Scientist: What surface does this antibody Fv cover on its target, a MafI family immunity protein from Actinomycetes?

The target is: MSPEEYLGAVKAVAWEAADYLPAERLAEVHSLIDHGEPAEGLCSLAWAIVNEQVQVPAALINAIYEFTAEVIEDEFMPTDLRKFQLSDGGR

The starting design is: VH: QVQLQESGPGLVKPSETLSLTCTVSGGFDPNKKYRYTWIRQSPGKGLEWIGHIYLNGKTNYNPSLKSRLTISIDTSKTQFSLKLSSVTAADTAIYYCVRPGGKGSDVIWGQGTMVTVSS VL: DIQMTQSPSSLSASVGDRVTITCQASQDVRPFLNWYQQKPGKAPKLLIYDATKLQTGVPSRFSGSGSGTDFTFTISSLQPEDIATYFCQHYWPSSSAFGGGTKVEIK

Structure prediction before any mutation:
């Protein structure tokens, strides 16, 4: 995956997250992505999901893991992110 | 056993470049995403995170120092380095190199080296 | 920049007293907060990592609690060897910051 394709995919995940999270919780996410830290932005998004206690589609959680796995140390990711997977949306 | 040791001049003149090297005894672990880190400590500002570097050369810098700061890594010498340009008396501090653990229990600090900025 | 406000800046207590130190972050730092002990002439020593987890070899009288923006470090029964300065540190993949420190003395 090219750097341009990666960045586009990360932005798409952040845009989808706006359907589930208030804009103020996404400000850090967008700032990180826009300033050259897209994987850290998705790590911040994972924590926003957990802290806001919001249910999100399984595909969004899967994308967060996919685009952080090779960049973000596992210790920075929330251990309970999967608890916030929508029961009907898991794929 | 991994150990970190700072080296470099203890005295630097104002407006010149402070240059330090950290030697990592036991080598770099290519299988771990360690953040090879510089931290300094002064009476005026306490402990201050300067920045870090990964083995792949990616860096993150404290915004307050970023315009004057370069951190580099030399895997063949098992060293990483700090250059801070245009120094003033405010840069007088003990400088530490640190390898934070991937889990907190892995943290290793160097002994620290005093750098004085004086004419 | 995330700022860490640590309080108090100093305290004096008797052997056996419970000691409490607090840190407040200007933004949510999740659980990514460490507590360090530093004795004169030495590098800081990690005591607590990820807000609540005791580092290997650290006595159980040391503990940490909190998450998000408000964190507490406790020494349950102060010992003479606990005379030191204590620091909180937040950390994140691209950034880190320390609190101003708390000097702990025995009266």
């Amino acid at each position: 995956m090219s750097p341009e394709e990666y960045l586009g995919a990360v932005k798409a995940v952040a845009w989808e997250a706006a359907d589930y999270l208030p804009a103020e919780r996404l400000a850090e996410v967008h700032s990180l992505i826009d300033h050259g830290e897209p994987a850290e932005g998705l790590c911040s998004l994972a924590w926003a999901i957990v802290n806001e206690q919001v249910q999100v589609p399984a595909a969004l959680i899967n994308a967060i893991y996919e685009f952080t796995a090779e960049v973000i140390e596992d210790e920075f990711m929330p251990t309970d992110l999967r608890k916030f997977q929508l029961s009907d949306g898991g794929r | 056993q991994v150990q970190l040791q700072e080296s470099g001049p203890g005295l630097v003149k104002p407006s010149e470049t402070l240059s330090l090297t950290c030697t990592v005894s036991g080598g770099f672990d290519p299988n771990k995403k360690y953040r090879y880190t510089w931290i300094r400590q002064s009476p005026g500002k306490g402990l201050e995170w300067i920045g870090h570097i990964y083995l792949n050369g990616k860096t993150n810098y404290n915004p307050s120092l970023k315009s004057r700061l370069t951190i580099s890594i030399d895997t063949s010498k098992t060293q990483f380095s700090l250059k801070l340009s245009s120094v003033t008396a405010a840069d007088t501090a003990i400088y530490y190199c640190v390898r934070p653990g991937g889990k907190g229990s892995d943290v290793i600090w160097g002994q620290g080296t005093m750098v004085t900025v004086s004419s | 920049d995330i700022q860490m406000t640590q309080s108090p800046s100093s305290l004096s207590a008797s052997v056996g007293d419970r000691v409490t130190i607090t840190c407040q972050a200007s933004q949510d730092v999740r659980p990514f907060l460490n507590w360090y002990q530093q004795k004169p002439g030495k590098a800081p020593k990690l005591l607590i990592y990820d807000a609540t987890k005791l580092q290997t070899g650290v006595p159980s009288r040391f503990s940490g609690s909190g998450s998000g923006t408000d964190f507490t470090f406790t020494i349950s029964s102060l010992q003479p060897e606990d005379i030191a300065t204590y620091f909180c540190q937040h950390y994140w993949p691209s950034s880190s910051a320390f609190g101003g420190g708390t000097k702990v003395e025995i009266k």

Colleague: It covers a patch of helices and loops where glutamates surround a tryptophan and a phenylalanine. All structures and outcomes here are computed predictions of the interface, not measurements. Numbering is sequential along each chain; binder residues carry VH or VL, and unmarked residues are the target's.

At the start, VL P31, F32, Y91, W92 and P93 together cover the target's W47 and F76. Salt bridges join VH R35 to E73, VH K58 to E37 and VL R30 to E28, while VH K33 hydrogen-bonds to the backbone of E70 and V71.

Scientist: What happens with VH G102->K / VL D28->Y?

Colleague: This candidate underperforms the start in silico. VH K102 rests against E75, which the glycine only grazes, and VL Y28 trades a faint contact with N51 for packing against R25. Added contacts don't explain the decline, and the start remains the working design.

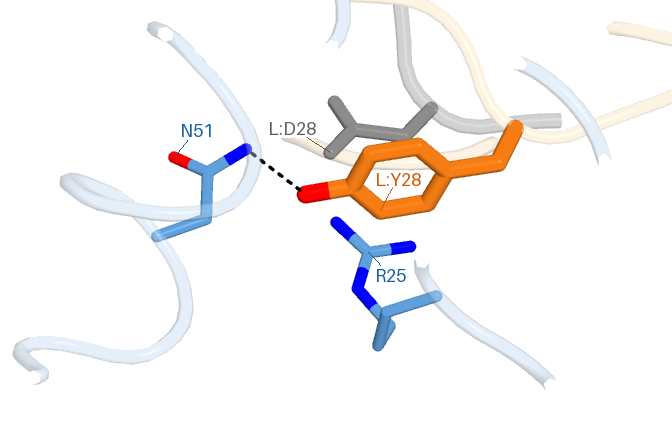
VL D28->Y is shown near R25 and N51, with the old side chain gray, the new one orange and target residues blue. Only one of the repeated predictions is pictured each time, with dashes for its possible hydrogen bonds; the text counts only contacts that most of the models share.

Scientist: And VH K103->Y / VL S94->N?

Colleague: Predicted binding is reduced. In the working design, VH K103 lies against E75 and VL S94 hydrogen-bonds to E40. The candidate cannot be placed reliably, so its contacts are unknown, though losing a positive charge beside a glutamate may contribute.

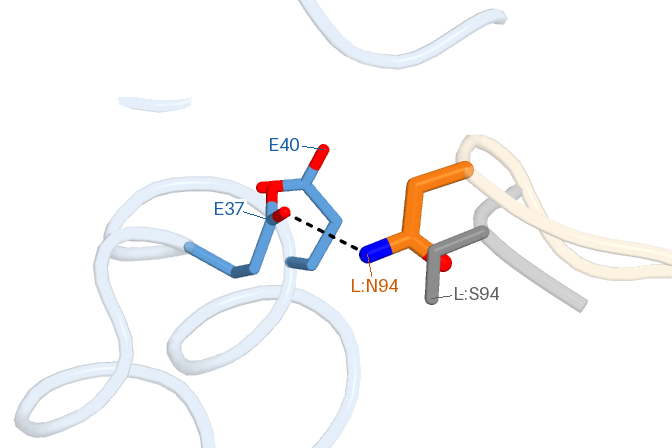
VL S94->N is shown with the target's E37 and E40.

Scientist: How does VH K103->N / VL R30->W fare?

Colleague: It is far inferior by the score, and its binding position is uncertain. Tryptophan cannot reproduce the salt bridge from VL R30 to E28, and the lysine beside E75 also goes. Removing both charges plausibly suits this acidic surface poorly.

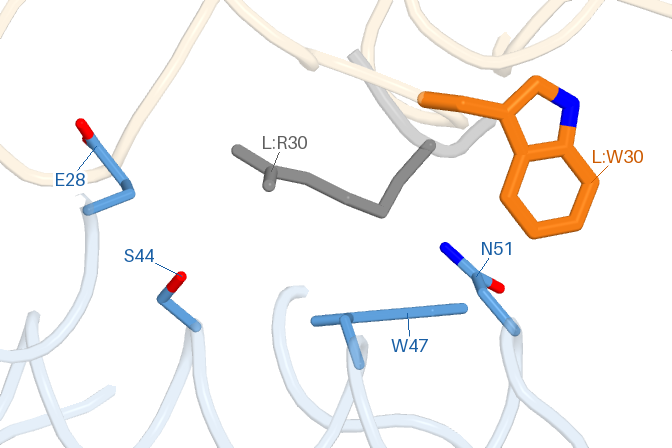
VL R30->W appears among the target's E28, S44, W47 and N51.

Scientist: What about VH K33->F / VL D28->N?

Colleague: It is predicted to bind much more weakly, with no dependable arrangement on the target. Phenylalanine lacks the amino group that VH K33 offers to the backbone of E70 and V71. VL D28 only brushes N51, so the lysine seems the likelier loss, but the mutations aren't separated.

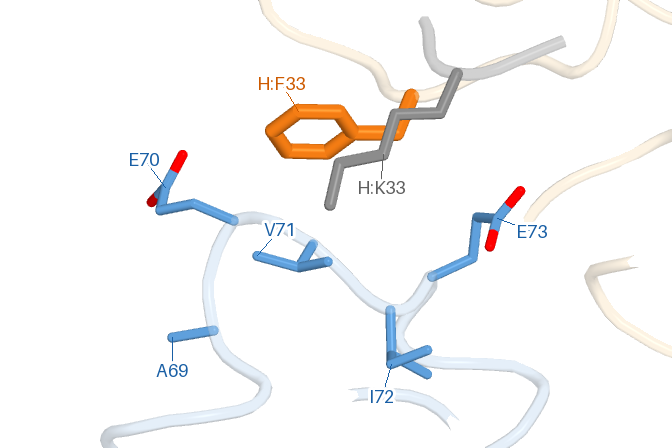
VH K33->F is drawn beside target residues A69 through E73.

Scientist: Suppose we take VH K103->R / VL F32->W?

Colleague: That underperforms badly in silico, and no clear docking emerges. Arginine keeps the charge near E75, and tryptophan keeps an aromatic ring where VL F32 meets W47, E75 and F76. Both are larger than the originals, so shape may matter as well as chemical class.

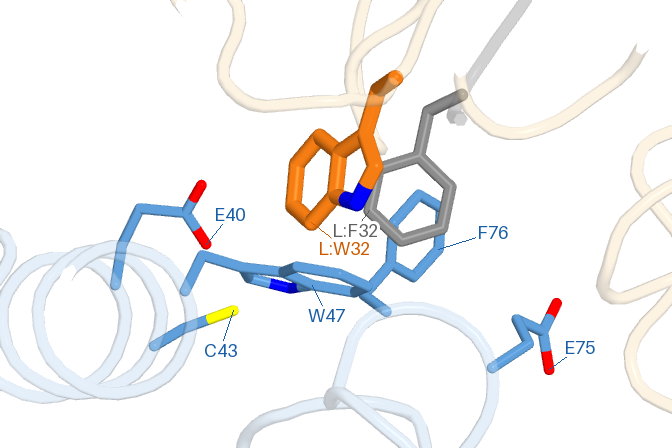
VL F32->W is shown with the target's E40, C43, W47, E75 and F76.

Scientist: And VH G102->S / VL F32->S?

Colleague: Predicted binding is greatly reduced, and the new contacts can't be read reliably. VH G102 hardly reaches E75, whereas VL F32 lies against both target aromatics. A small, polar serine probably cannot replace that ring's packing.

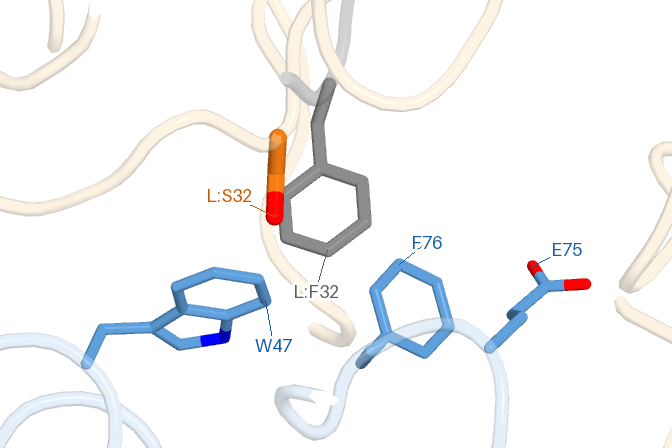
VL F32->S appears with the target's W47, E75 and F76.

Scientist: What does VH G102->S / VL Y91->F do?

Colleague: Predicted binding is essentially unchanged, so the working design stays. VH S102 still only grazes E75, and VL F91 keeps the contact with F76, suggesting the tyrosine hydroxyl is dispensable. Elsewhere, VH K33 loses its packing against V71. Tolerance of VH S102 here points to VL F32->S as the previous candidate's likely problem.

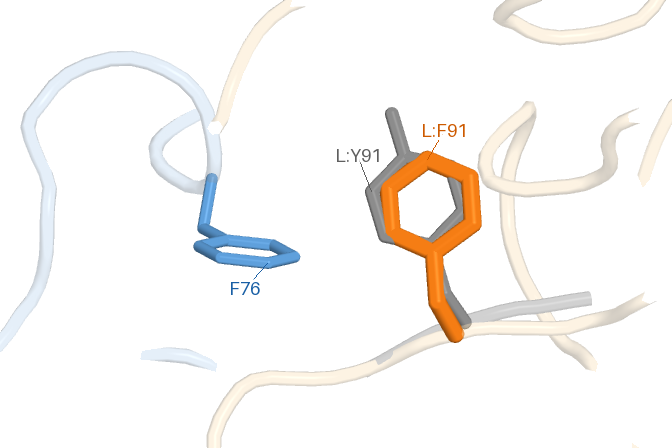
VL Y91->F is drawn beside the target's F76.

Scientist: How about VH Y54->F / VL S94->D?

Colleague: It is about level by the score and isn't kept. Either ring at VH position 54 just skims E73. VL D94 gives up the hydrogen bond to E40 and sits against E37 and E40, close to the like charge of E37.

VL R30 leaves E28 and W47 for a backbone hydrogen bond with N51, VL Q27 meets E28, VL D28 nears the similarly charged E52, and VH K33 loses its packing with V71. These gains and losses may offset each other.

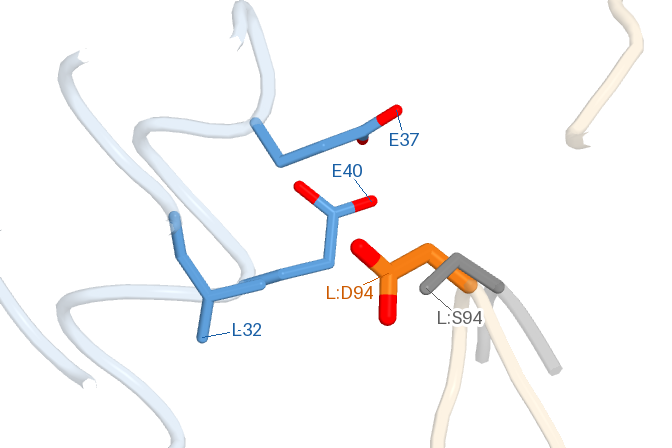
VL S94->D is shown with the target's L32, E37 and E40.

Scientist: What comes of VL R30->K / VL F32->V?

Colleague: Binding is predicted to be much weaker, with the placement unresolved. Lysine keeps the charge but lacks arginine's reach and flat end, which may suit E28 and W47. Valine stays hydrophobic but offers W47 and F76 no ring. Either could be responsible.

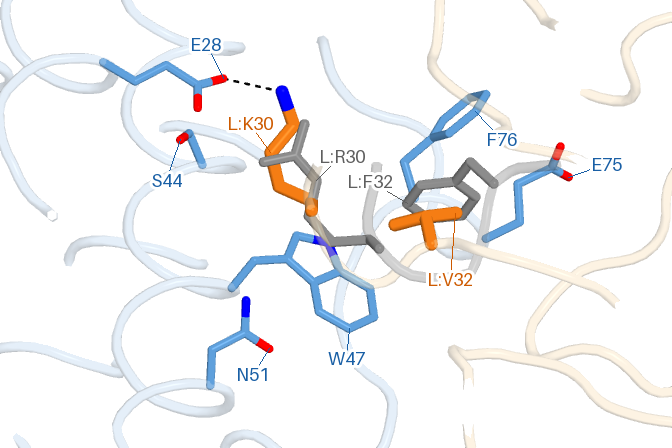
VL R30->K / VL F32->V appears with the target's E28, S44, W47, N51, E75 and F76.

Scientist: And VL F32->M / VL W92->N?

Colleague: This candidate is far inferior by the score and yields no trustworthy complex. In the working design, VL W92 hydrogen-bonds to E40 and rests on C43 and F76. Removing its ring together with that of VL F32 probably strips away much of the hydrophobic contact.

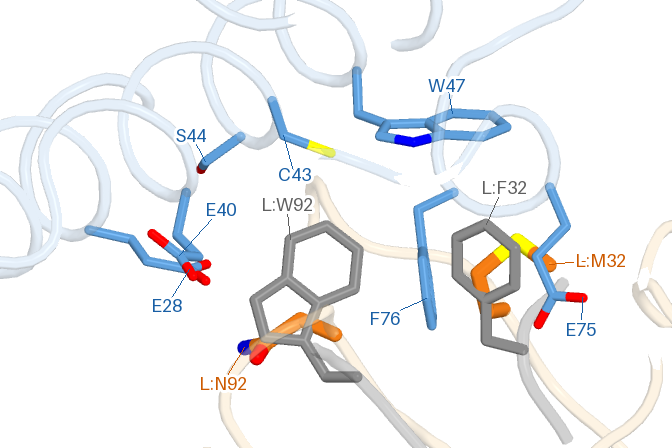
VL F32->M / VL W92->N is drawn with target residues including E40, C43, W47 and F76.

Scientist: What about VH G102->Q / VL P93->L?

Colleague: It strongly outperforms in silico and becomes the working design. VH Q102 lightly touches E73 as well as E75. VL L93 packs against E40 and C43, where the proline meets E40, I72 and F76. A branched hydrophobic side chain may fit better here, or removing proline may let the loop settle, but neither mutation can take sole credit.

Other contacts shift too. VH K33 now hydrogen-bonds to the backbone of A69 and I72, VH Y54 hydrogen-bonds to E73, VH K58 pairs with E40, and VL W92 lies across C43, S44 and W47.

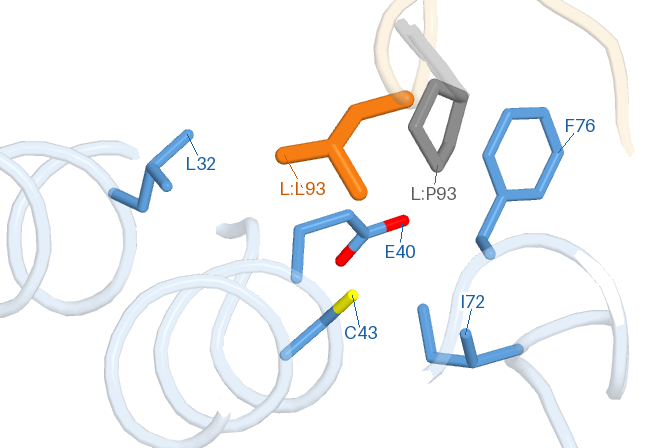
VL P93->L is shown among the target's L32, E40, C43, I72 and F76.

Scientist: From there, how does VH K58->G / VL W92->V fare?

Colleague: Predicted binding is sharply reduced, and the Fv has no well-defined position. Glycine cannot form the salt bridge to E40, and valine is probably too small to span C43, S44 and W47 as tryptophan does.

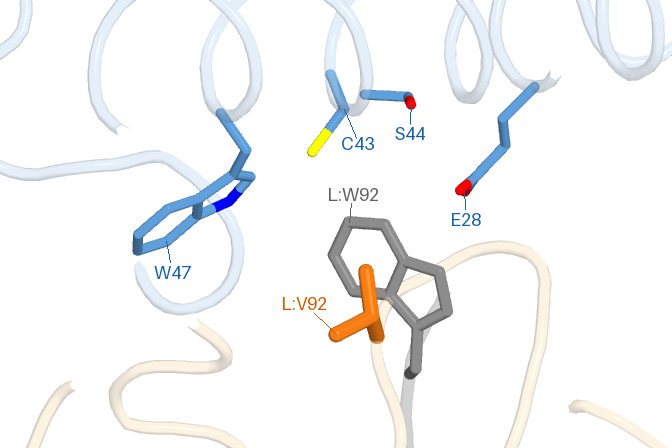
VL W92->V appears with the target's E28, C43, S44 and W47.

Scientist: And VH K33->V / VL F32->Y?

Colleague: It underperforms heavily in silico, leaving its contacts uncertain. Valine's side chain cannot hydrogen-bond to the backbone of A69 and I72, while tyrosine adds a hydroxyl that might be awkward among W47, E75 and F76.

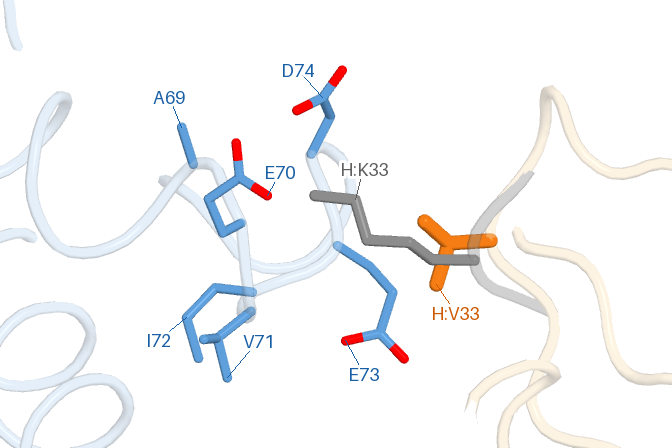
VH K33->V is laid onto the earlier design's pose, beside target residues A69 through D74.

Scientist: What happens with VH K33->W / VH Y54->S?

Colleague: It is predicted to bind far more weakly. VH W33 rests against E70 and E73 but makes none of lysine's backbone hydrogen bonds. VH S54 has no lasting contact, whereas tyrosine both packs against E73 and hydrogen-bonds to it. Bulk appears to be a poor substitute for polar bonds to this loop.

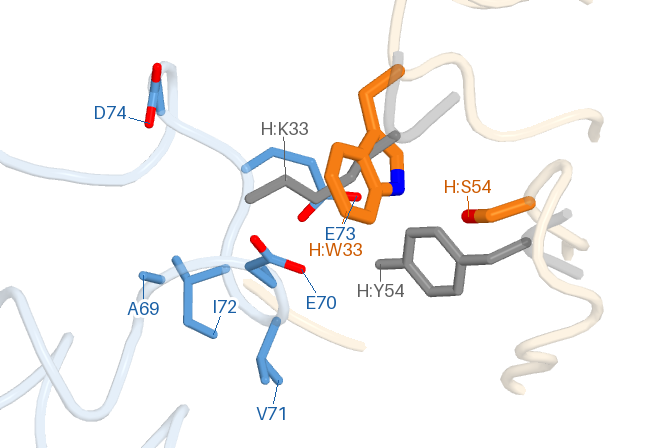
VH K33->W / VH Y54->S is shown with target residues A69 through D74.

Scientist: How about VH K33->H / VL R30->W?

Colleague: By the score it is much inferior, and its geometry is unsettled. Histidine is shorter than lysine and mostly neutral, so it may serve the backbone of A69 and I72 poorly. Tryptophan again removes the charge that pairs with E28.

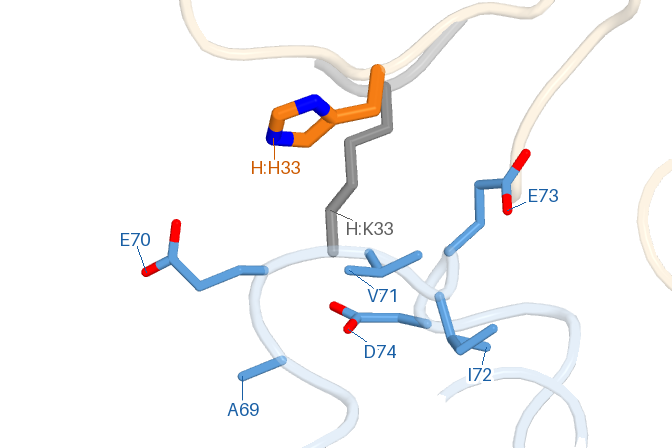
VH K33->H is overlaid on the earlier design's pose, near target residues A69 through D74.

Scientist: And VH N31->S / VL L93->I?

Colleague: Predicted binding is improved, and this becomes the working design. Neither residue at VH position 31 keeps a steady hold on the target, and VL I93 meets E40 and C43 just as leucine does. Isoleucine's branching may fit more snugly, but the contacts don't explain the gain or show which mutation supplies it.

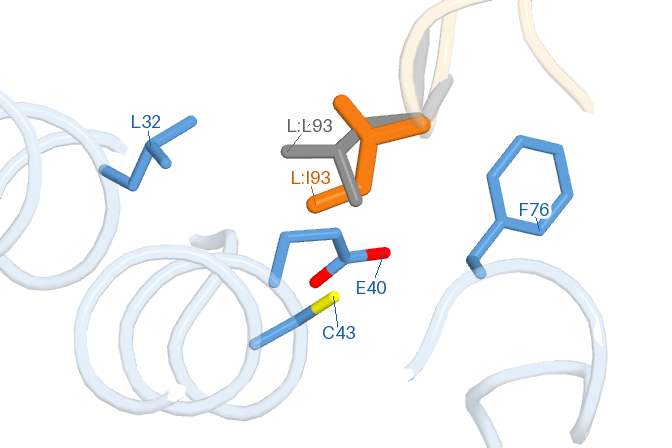
VL L93->I is drawn with the target's L32, E40, C43 and F76.

Scientist: What does VL Y91->R / VL S94->H do?

Colleague: It underperforms by a wide margin in silico. VL R91 exchanges packing against F76 for a salt bridge with E75, while VL H94 keeps the hydrogen bond that serine now makes to E37. VL R30 gains a hydrogen bond to S44, and VL W92 gains one to E40 along with contact with F76.

However, VH K33 loses its backbone bonds to A69 and I72, and VH K58 loses its bridge to E40. The new contacts apparently don't repay those losses.

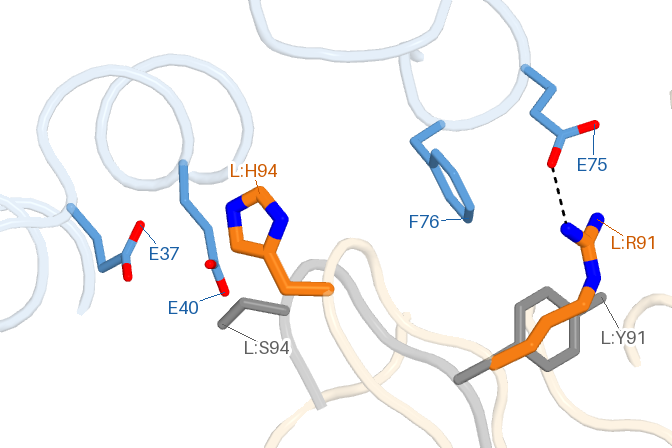
VL Y91->R / VL S94->H appears with the target's E37, E40, E75 and F76.

Scientist: Which design is best overall?

Colleague: The one carrying VH N31->S / VH G102->Q / VL P93->I. It is predicted to bind much more tightly than the start, with a confidently modelled interface in which VH Q102 now rests against E75.

Its sequence is: VH: QVQLQESGPGLVKPSETLSLTCTVSGGFDPSKKYRYTWIRQSPGKGLEWIGHIYLNGKTNYNPSLKSRLTISIDTSKTQFSLKLSSVTAADTAIYYCVRPGQKGSDVIWGQGTMVTVSS VL: DIQMTQSPSSLSASVGDRVTITCQASQDVRPFLNWYQQKPGKAPKLLIYDATKLQTGVPSRFSGSGSGTDFTFTISSLQPEDIATYFCQHYWISSSAFGGGTKVEIK

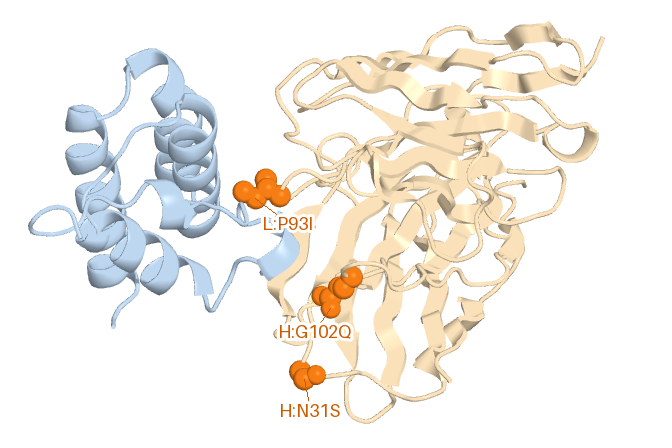
The whole final complex shows the target in pale blue, the binder in pale orange and the side chains that differ from the start as orange spheres.

Scientist: So what does this target want from a binder?

Colleague: The predictions favor aromatic cover for W47 and F76: phenylalanine at VL 32, tryptophan at VL 92, and tyrosine or phenylalanine at VL 91. Beside E40 and C43, they favor a branched hydrophobic residue at VL 93, with isoleucine in the best design.

Around that core, they favor well-placed positive charges: VH K33 at the backbone of A69 and I72, VH R35 at E73, VH K58 at E40, VH K103 beside E75 and VL R30 at E28. Neutral polar side chains complete the rim, with VH Y54 at E73, VH Q102 at E75 and VL S94 at E37.

Because the mutations come in pairs, each preference is an inference. Still, the predictions argue against replacing VH K33 or VL R30, resizing VL F32, shrinking VL W92, or giving up the ring against F76 at VL 91 for another salt bridge.